User: The target is a RelE/ParE family toxin from a toxin-antitoxin system of Arcobacteraceae: MIITLHAAKRFLERVIGKTEFTNKDLELANAYLTKVLKNVVPTSVAKSFALPGFENQFYVVHKHNAIITIIPKRD

The starting antibody Fv, numbered sequentially along each chain, is: VH: EVQLVESGGGLVQPGGSLRLSCAASGFTISNVIMHWVRQAPGKGLEWVGLILHGFGFIIYDPKFQDRATISADNSKNTAYLQMNSLRAEDTAVYYCARQINGGALYWGQGTLVTVSS VL: DIQMTQSPSSLSASVGDRVTITCRASRDIYDYLNWYQQKPGKAPKVLIYYADSLEEGVPSRFSGSGSGTDYTLTISSLQPEDFATYYCLQGSSLPKTFGQGTKVEIK

Predicted structure:
């Protein structure tokens, strides 16, 4: 599973709320998302599912073997 | 049932240090954002910082960054706030909180820290 | 830092009155706005999250509205148990920042 740079930035901005971040922050975001999403099965169609630990707050969007972005869950 | 219980408050001398605990039950702290918020007597609420444990996301309000340390222990399912160089203006009820729906906070009962000579 | 300006600072109202409390953010917070009720000696309790979503178990007389920089909490028919201080919280940008609070007193 590949965490895109865009997904790591969205995690920092939207989930953590950090609007200024370093390469260290991006590395940590990538490591976290890789761990909690390790069991996601690649798909040929873009799919969304709840971010583990944040199930009522954020969706993860993935396509093939890549995590594309993280979006707020609006009910 | 989800519970957050703060402890470790009490009377401390100016210049002293204190370590507060937030024992969590009903969920695992390693997968949620935990916050510390304080409230001086008769005053409003003030955010201190957050932790997403195990991944180095520990972020403080800059005014506390030099004197506060937030940490957690997964084996005890407990978050901590260490405050150093305490001053009278640090007298407050200190709450821990779990981040929930829409970034909202579910709060513990709080623990009182009194800084007085 | 995002400044949250809450008004009024206090109000007195009668049981059954419609009460409106506002928060203004110094810049767009994209609906990352929560409302809390705090009774004396107690921890804050969430009423509204994400600007307009009612937390489970909160009476339907509470509602939230607004967008951008301007947000409102409304109590449609004030009850005796609604005597409390109300706070807004923005979570769009760190540090998280609260409004200064609105104390609601029952006449």
């Amino acid at each position: 599973m590949i965490i895109t740079l865009h997904a790591a930035k969205r995690f920092l901005e939207r989930v953590i709320g950090k609007t200024e971040f370093t390469n260290k922050d991006l590395e940590l975001a990538n490591a976290y998302l890789t761990k909690v999403l390790k069991n996601v099965v690649p798909t040929s169609v873009a799919k969304s599912f709840a971010l583990p630990g944040f199930e009522n707050q954020f969706y993860v969007v993935h396509k093939h073997n890549a995590i594309i972005t993280i979006i707020p869950k609006r009910d | 049932e989800v519970q957050l219980v703060e402890s470790g408050g009490g009377l401390v001398q100016p210049g002293g240090s204190l370590r507060l605990s937030c024992a969590a039950s009903g969920f695992t702290i390693s997968n949620v954002i935990m916050h510390w918020v304080r409230q001086a007597p008769g005053k409003g609420l003030e955010w201190v910082g957050l932790i997403l444990h195990g991944f180095g996301f520990i972020i403080y309000d800059p005014k506390f960054q030099d004197r506060a340390t937030i940490s957690a222990d997964n084996s005890k399912n407990t978050a901590y706030l260490q405050m150093n160089s305490l001053r009278a203006e640090d007298t407050a009820v200190y709450y821990c909180a779990r981040q929930i729906n829409g970034g909202a906070l579910y709060w513990g009962q709080g623990t009182l820290v009194t800084v007085s000579s | 830092d995002i400044q949250m300006t809450q008004s009024p600072s206090s109000l007195s109202a009668s049981v059954g009155d419609r009460v409106t409390i506002t928060c203004r953010a110094s810049r767009d917070i994209y609906d990352y706005l929560n409302w809390y009720q705090q009774k004396p000696g107690k921890a804050p309790k969430v009423l509204i999250y994400y600007a307009d979503s009612l937390e489970e178990g909160v009476p339907s007389r509470f509602s939230g509205s607004g967008s951008g920089t301007d947000y409102t909490l409304t109590i449609s028919s004030l009850q005796p148990e609604d005597f409390a201080t109300y706070y807004c919280l923005q979570g769009s940008s760190l540090p998280k920042t609260f409004g200064q609070g609105t104390k609601v007193e029952i006449k």

Expert: All structures and effects described here come from computer prediction rather than measurement, and real binding may differ.

User: What does VH Asn31→Leu do?

Expert: Predicted binding is weaker. Neither version of this CDR-H1 residue yields a reliable placement on the target, so contacts cannot explain the drop. The starting design remains the template.

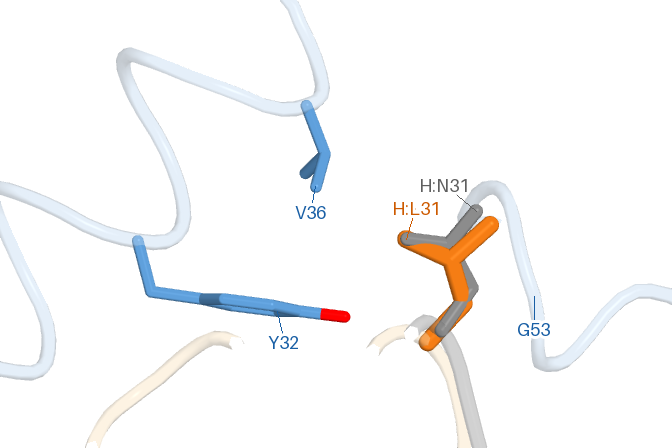
VH Asn31→Leu with target Tyr32, Val36 and Gly53, showing the old side chain in gray, the new in orange and the target in blue. These views use one predicted model apiece and draw its polar contacts as dashes; the text follows the consensus of the predictions, so the two can differ.

User: And VH Phe55→Ala?

Expert: Predicted binding is much stronger, and this design becomes the template. The antibody now settles into a defined position, with Ala55 in CDR-H2 resting against the target's helical Tyr32. The bulky phenyl ring may have kept the loop from approaching that helix.

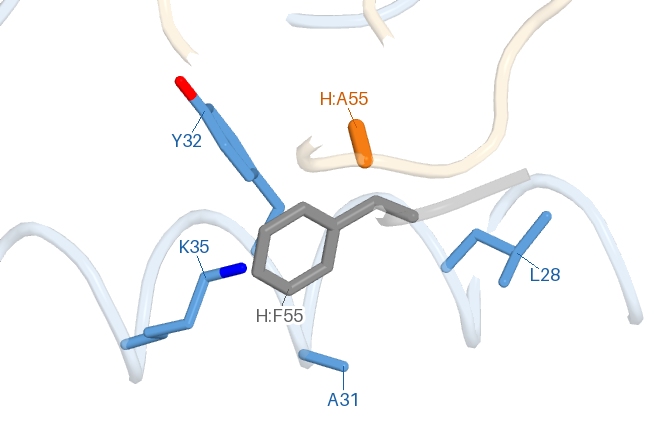
VH Phe55→Ala with target Leu28, Ala31, Tyr32 and Lys35.

User: What about VH Gly103→Arg?

Expert: It leaves predicted binding about the same, so the template stands. The CDR-H3 glycine only grazes target Gln57, whereas arginine hydrogen-bonds to the backbone of target Arg14. The cost of immobilizing a long side chain may offset that bond.

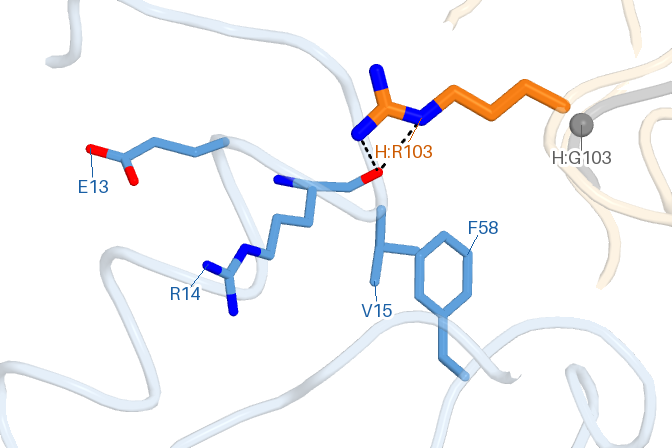
VH Gly103→Arg with target Glu13, Arg14, Val15 and Phe58.

User: How does VH Gly56→Asp fare?

Expert: Predicted binding weakens, and Gly56 stays. Both residues merely brush target Leu28, although VH Ile33 gains packing against target Ile16. The contacts give no clear cause, but this part of CDR-H2 may need glycine's small size or backbone freedom.

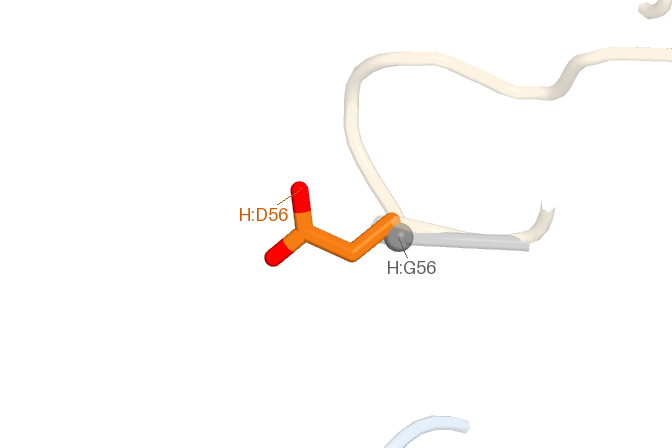
Close-up of VH Gly56→Asp, with no target residue near enough to be drawn.

User: What happens with VH Leu50→Pro?

Expert: The design is rejected, with much weaker predicted binding. Leu50, at the start of CDR-H2, has just a glancing contact with target Ile16, yet with proline the complex has no dependable arrangement. Proline restricts the backbone and lacks an amide hydrogen, so it probably distorts the loop's support.

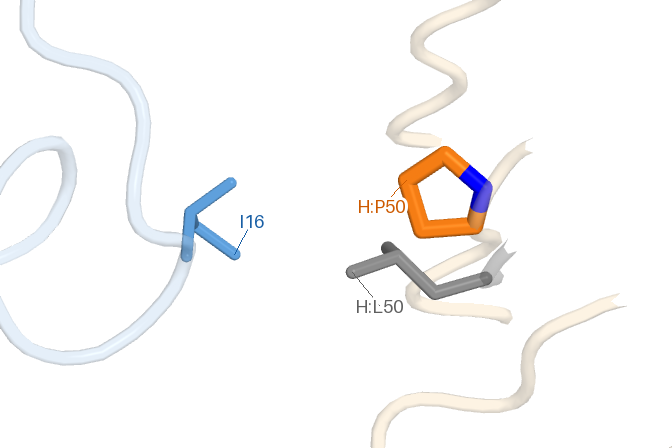
VH Leu50→Pro with target Ile16.

User: And VL Tyr32→Phe?

Expert: Predicted binding is weaker, so the template keeps tyrosine. This CDR-L1 substitution removes only a hydroxyl, and either ring just skims target Pro72. The contacts leave the loss unexplained.

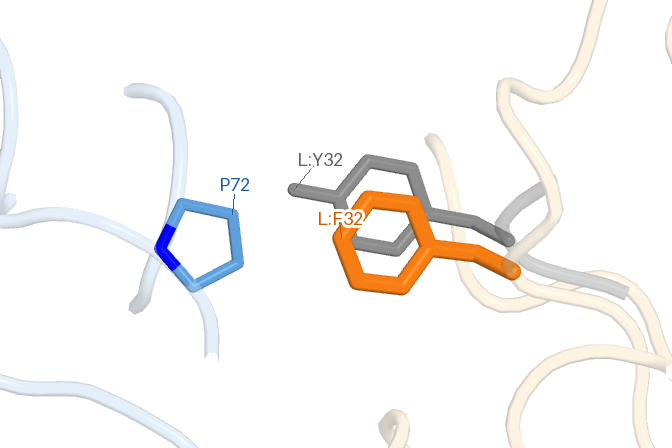
VL Tyr32→Phe with target Pro72.

User: What about VH Gly56→Ile + VL Tyr32→Leu?

Expert: Together they make predicted binding much weaker, and neither is kept. VH Ile56 grazes target Leu28 and Tyr32, while VL Leu32 loses the light touch on Pro72 and finds no lasting replacement.

Hydrogen bonds from VH Asn31 to target Tyr32 and from the VH Gly54 backbone to target Lys35 disappear. New packing of VH Ile33 on target Ile16 and VH Leu52 on target Phe11 apparently cannot compensate. Either substitution could be responsible.

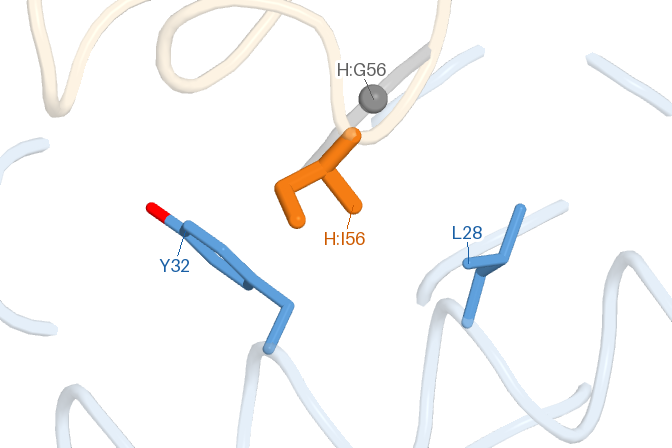
VH Gly56→Ile with target Leu28 and Tyr32.

User: What does VL Leu94→His do?

Expert: Predicted binding is essentially unchanged, as is the template. In CDR-L3, histidine keeps leucine's packing against target Gly17 and adds hydrogen bonds to the backbone of Ile16 and Gly17. Those bonds may only repay the cost of stripping water from a polar ring.

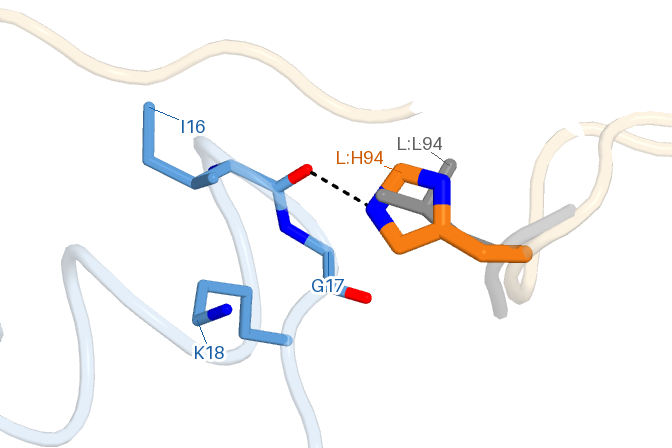
VL Leu94→His with target Ile16, Gly17 and Lys18.

User: And VH Gly54→Ser + VL Tyr50→Phe?

Expert: The pair makes little difference to predicted binding and is not adopted. Ser54 in CDR-H2 preserves the backbone hydrogen bond to target Lys35, and Phe50 in CDR-L2 lies against target Arg74 as tyrosine does. Neither contact needs the original side chain, although VH Asn31 loses its hydrogen bond to target Tyr32 and VH Leu52 its packing there.

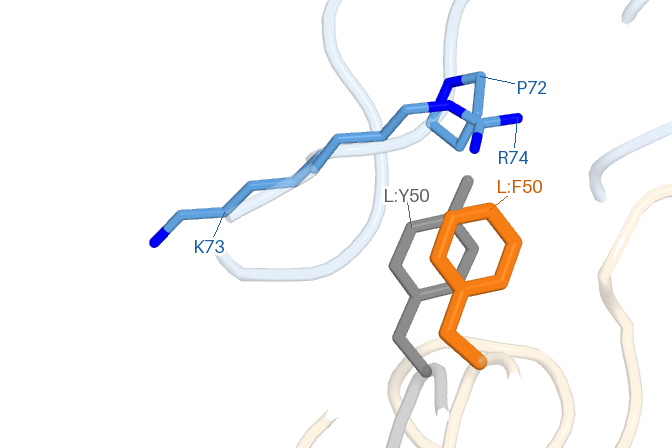
VL Tyr50→Phe with target Pro72, Lys73 and Arg74.

User: How about VH Ile33→Leu + VL Tyr32→Trp?

Expert: Predicted binding is stronger, and both enter the template. Leu33 in CDR-H1 packs against target Val15 and Phe54, just as isoleucine does. Trp32 turns a marginal contact with target Pro72 into packing against both Pro72 and Phe58. Its broader ring plausibly suits this nonpolar patch, though the paired change cannot assign credit.

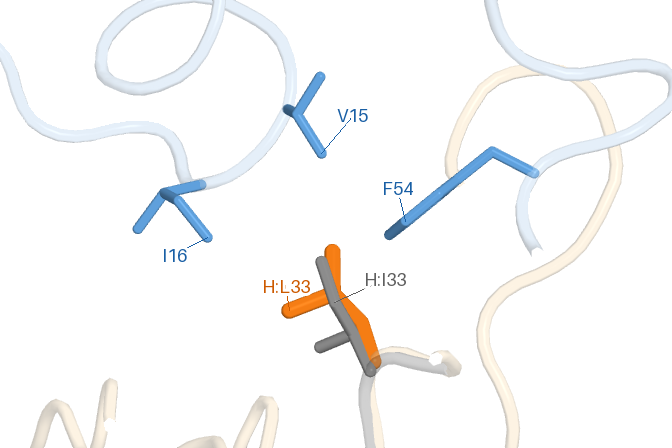
VH Ile33→Leu with target Val15, Ile16 and Phe54.

User: What happens with VH Phe57→Leu?

Expert: Predicted binding weakens, so phenylalanine stays. Its ring in CDR-H2 nestles among the target's helical residues Phe11, Leu12, Ile16, Asp25, Leu28 and Ala29. Leucine reaches only Ile16 and Leu28, while VH Leu52 shifts from target Ile16 to Phe11. The smaller side chain seems to underfill a largely hydrophobic pocket.

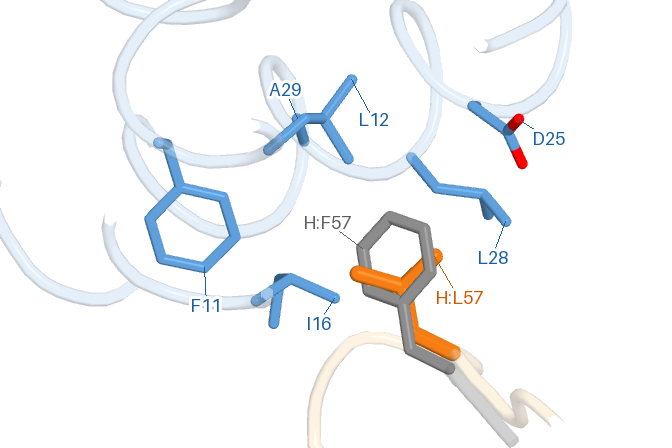
VH Phe57→Leu with target Phe11, Leu12, Ile16, Asp25, Leu28 and Ala29.

User: And VL Leu94→Gly?

Expert: The result is weaker predicted binding, and the template stands. Glycine keeps the main-chain hydrogen bond to target Gly17 but gives up leucine's packing on Ile16 and Gly17. VH Ile59 gains packing on target Ile16, and VH Gly102 a backbone bond to target Asn56, but these apparently cannot replace a side chain here.

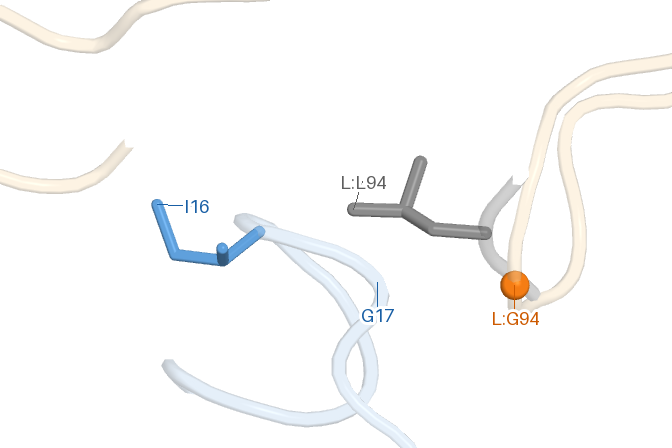
VL Leu94→Gly with target Ile16 and Gly17.

User: What about VL Leu94→Val?

Expert: Valine gives stronger predicted binding and joins the template. It retains the backbone bond to target Gly17 and packs against Lys18 instead of Ile16 and Gly17. The VH Ile59 and Gly102 contacts seen with glycine appear again, and VL Asp31 now presses against target Arg74. A compact side chain may let neighboring loops settle while still contributing packing.

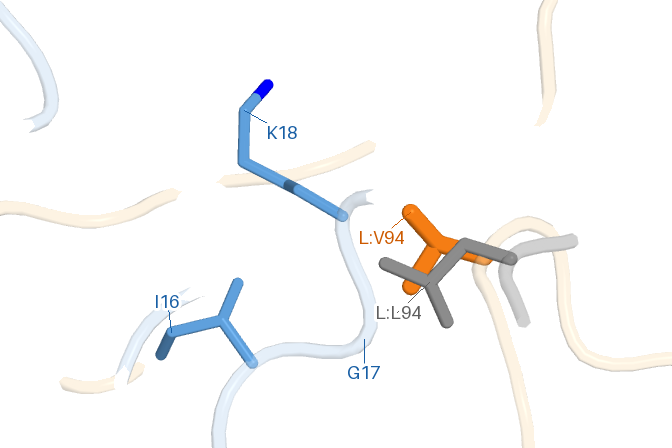
VL Leu94→Val with target Ile16, Gly17 and Lys18.

User: How does VH Phe57→Arg fare?

Expert: Predicted binding is much weaker, and the substitution is dropped. Phenylalanine fills the pocket between the target's helices, whereas arginine leaves the antibody without a reliable placement. A flexible, charged chain probably fits those mostly nonpolar walls poorly, despite target Asp25.

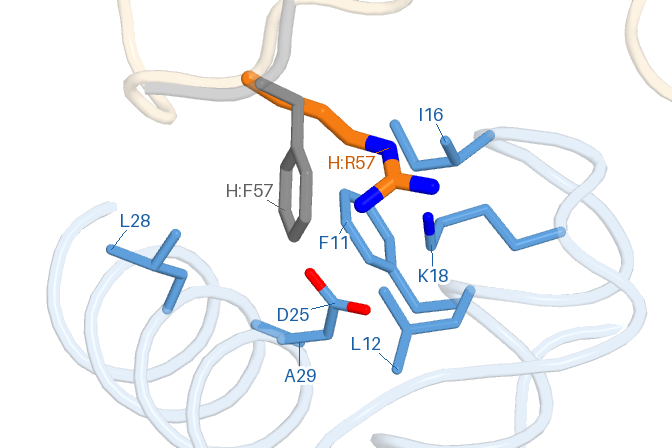
VH Phe57→Arg, laid onto the template's pose, with target Phe11, Leu12, Ile16, Lys18, Asp25, Leu28 and Ala29.

User: And VL Trp32→Tyr + VL Val94→Leu?

Expert: These reversions make predicted binding much weaker, so the template keeps Trp32 and Val94. Tyrosine only brushes target Arg14 and Pro72, losing the packing on Phe58. Leucine returns from target Lys18 to Ile16 and Gly17, keeping its backbone bond. VH Ile59 loses its packing on target Ile16, and VL Asp31 on target Arg74. The drop exceeds what valine alone gains, suggesting that tryptophan also matters.

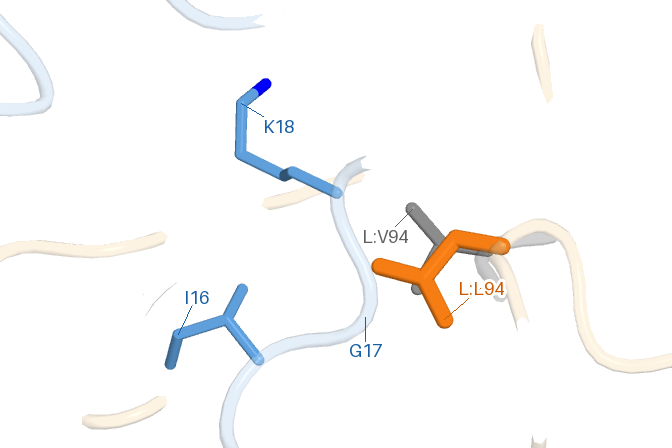
VL Val94→Leu with target Ile16, Gly17 and Lys18.

User: Which design is best overall?

Expert: The one carrying VH Ile33→Leu + VH Phe55→Ala + VL Tyr32→Trp + VL Leu94→Val, with a confidently modelled interface and much stronger predicted binding than the start: VH: EVQLVESGGGLVQPGGSLRLSCAASGFTISNVLMHWVRQAPGKGLEWVGLILHGAGFIIYDPKFQDRATISADNSKNTAYLQMNSLRAEDTAVYYCARQINGGALYWGQGTLVTVSS VL: DIQMTQSPSSLSASVGDRVTITCRASRDIYDWLNWYQQKPGKAPKVLIYYADSLEEGVPSRFSGSGSGTDYTLTISSLQPEDFATYYCLQGSSVPKTFGQGTKVEIK

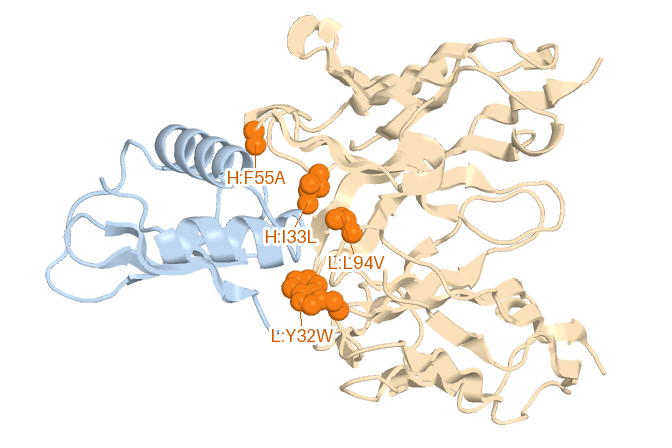
The final complex, with the target pale blue, the binder pale orange and side chains that differ from the start as orange spheres.

User: What does this target want from a binder?

Expert: The predictions favor well-fitted nonpolar packing: phenylalanine at VH 57 in the helical pocket, small alanine at VH 55 against target Tyr32, compact valine at VL 94 beside target Lys18, and probably tryptophan at VL 32 over target Phe58 and Pro72. Aliphatic VH Leu33, Leu52 and Ile59 cover the patch around target Val15, Ile16 and Phe54.

Polar contacts complete the modelled interface. VH Asn31, Gly54, Gln99 and Gly102 hydrogen-bond to target Tyr32, Lys35, Gln57 and Asn56, respectively. Acidic VL Asp31 and Asp52 form salt bridges with target Arg74, which also rests against VL Tyr50.

The predictions argue against a bulky ring at VH 55, a smaller or charged residue at VH 57, proline at VH 50, replacing VH Gly56, and removing the side chain at VL 94. Extra hydrogen bonds alone bring no clear predicted gain.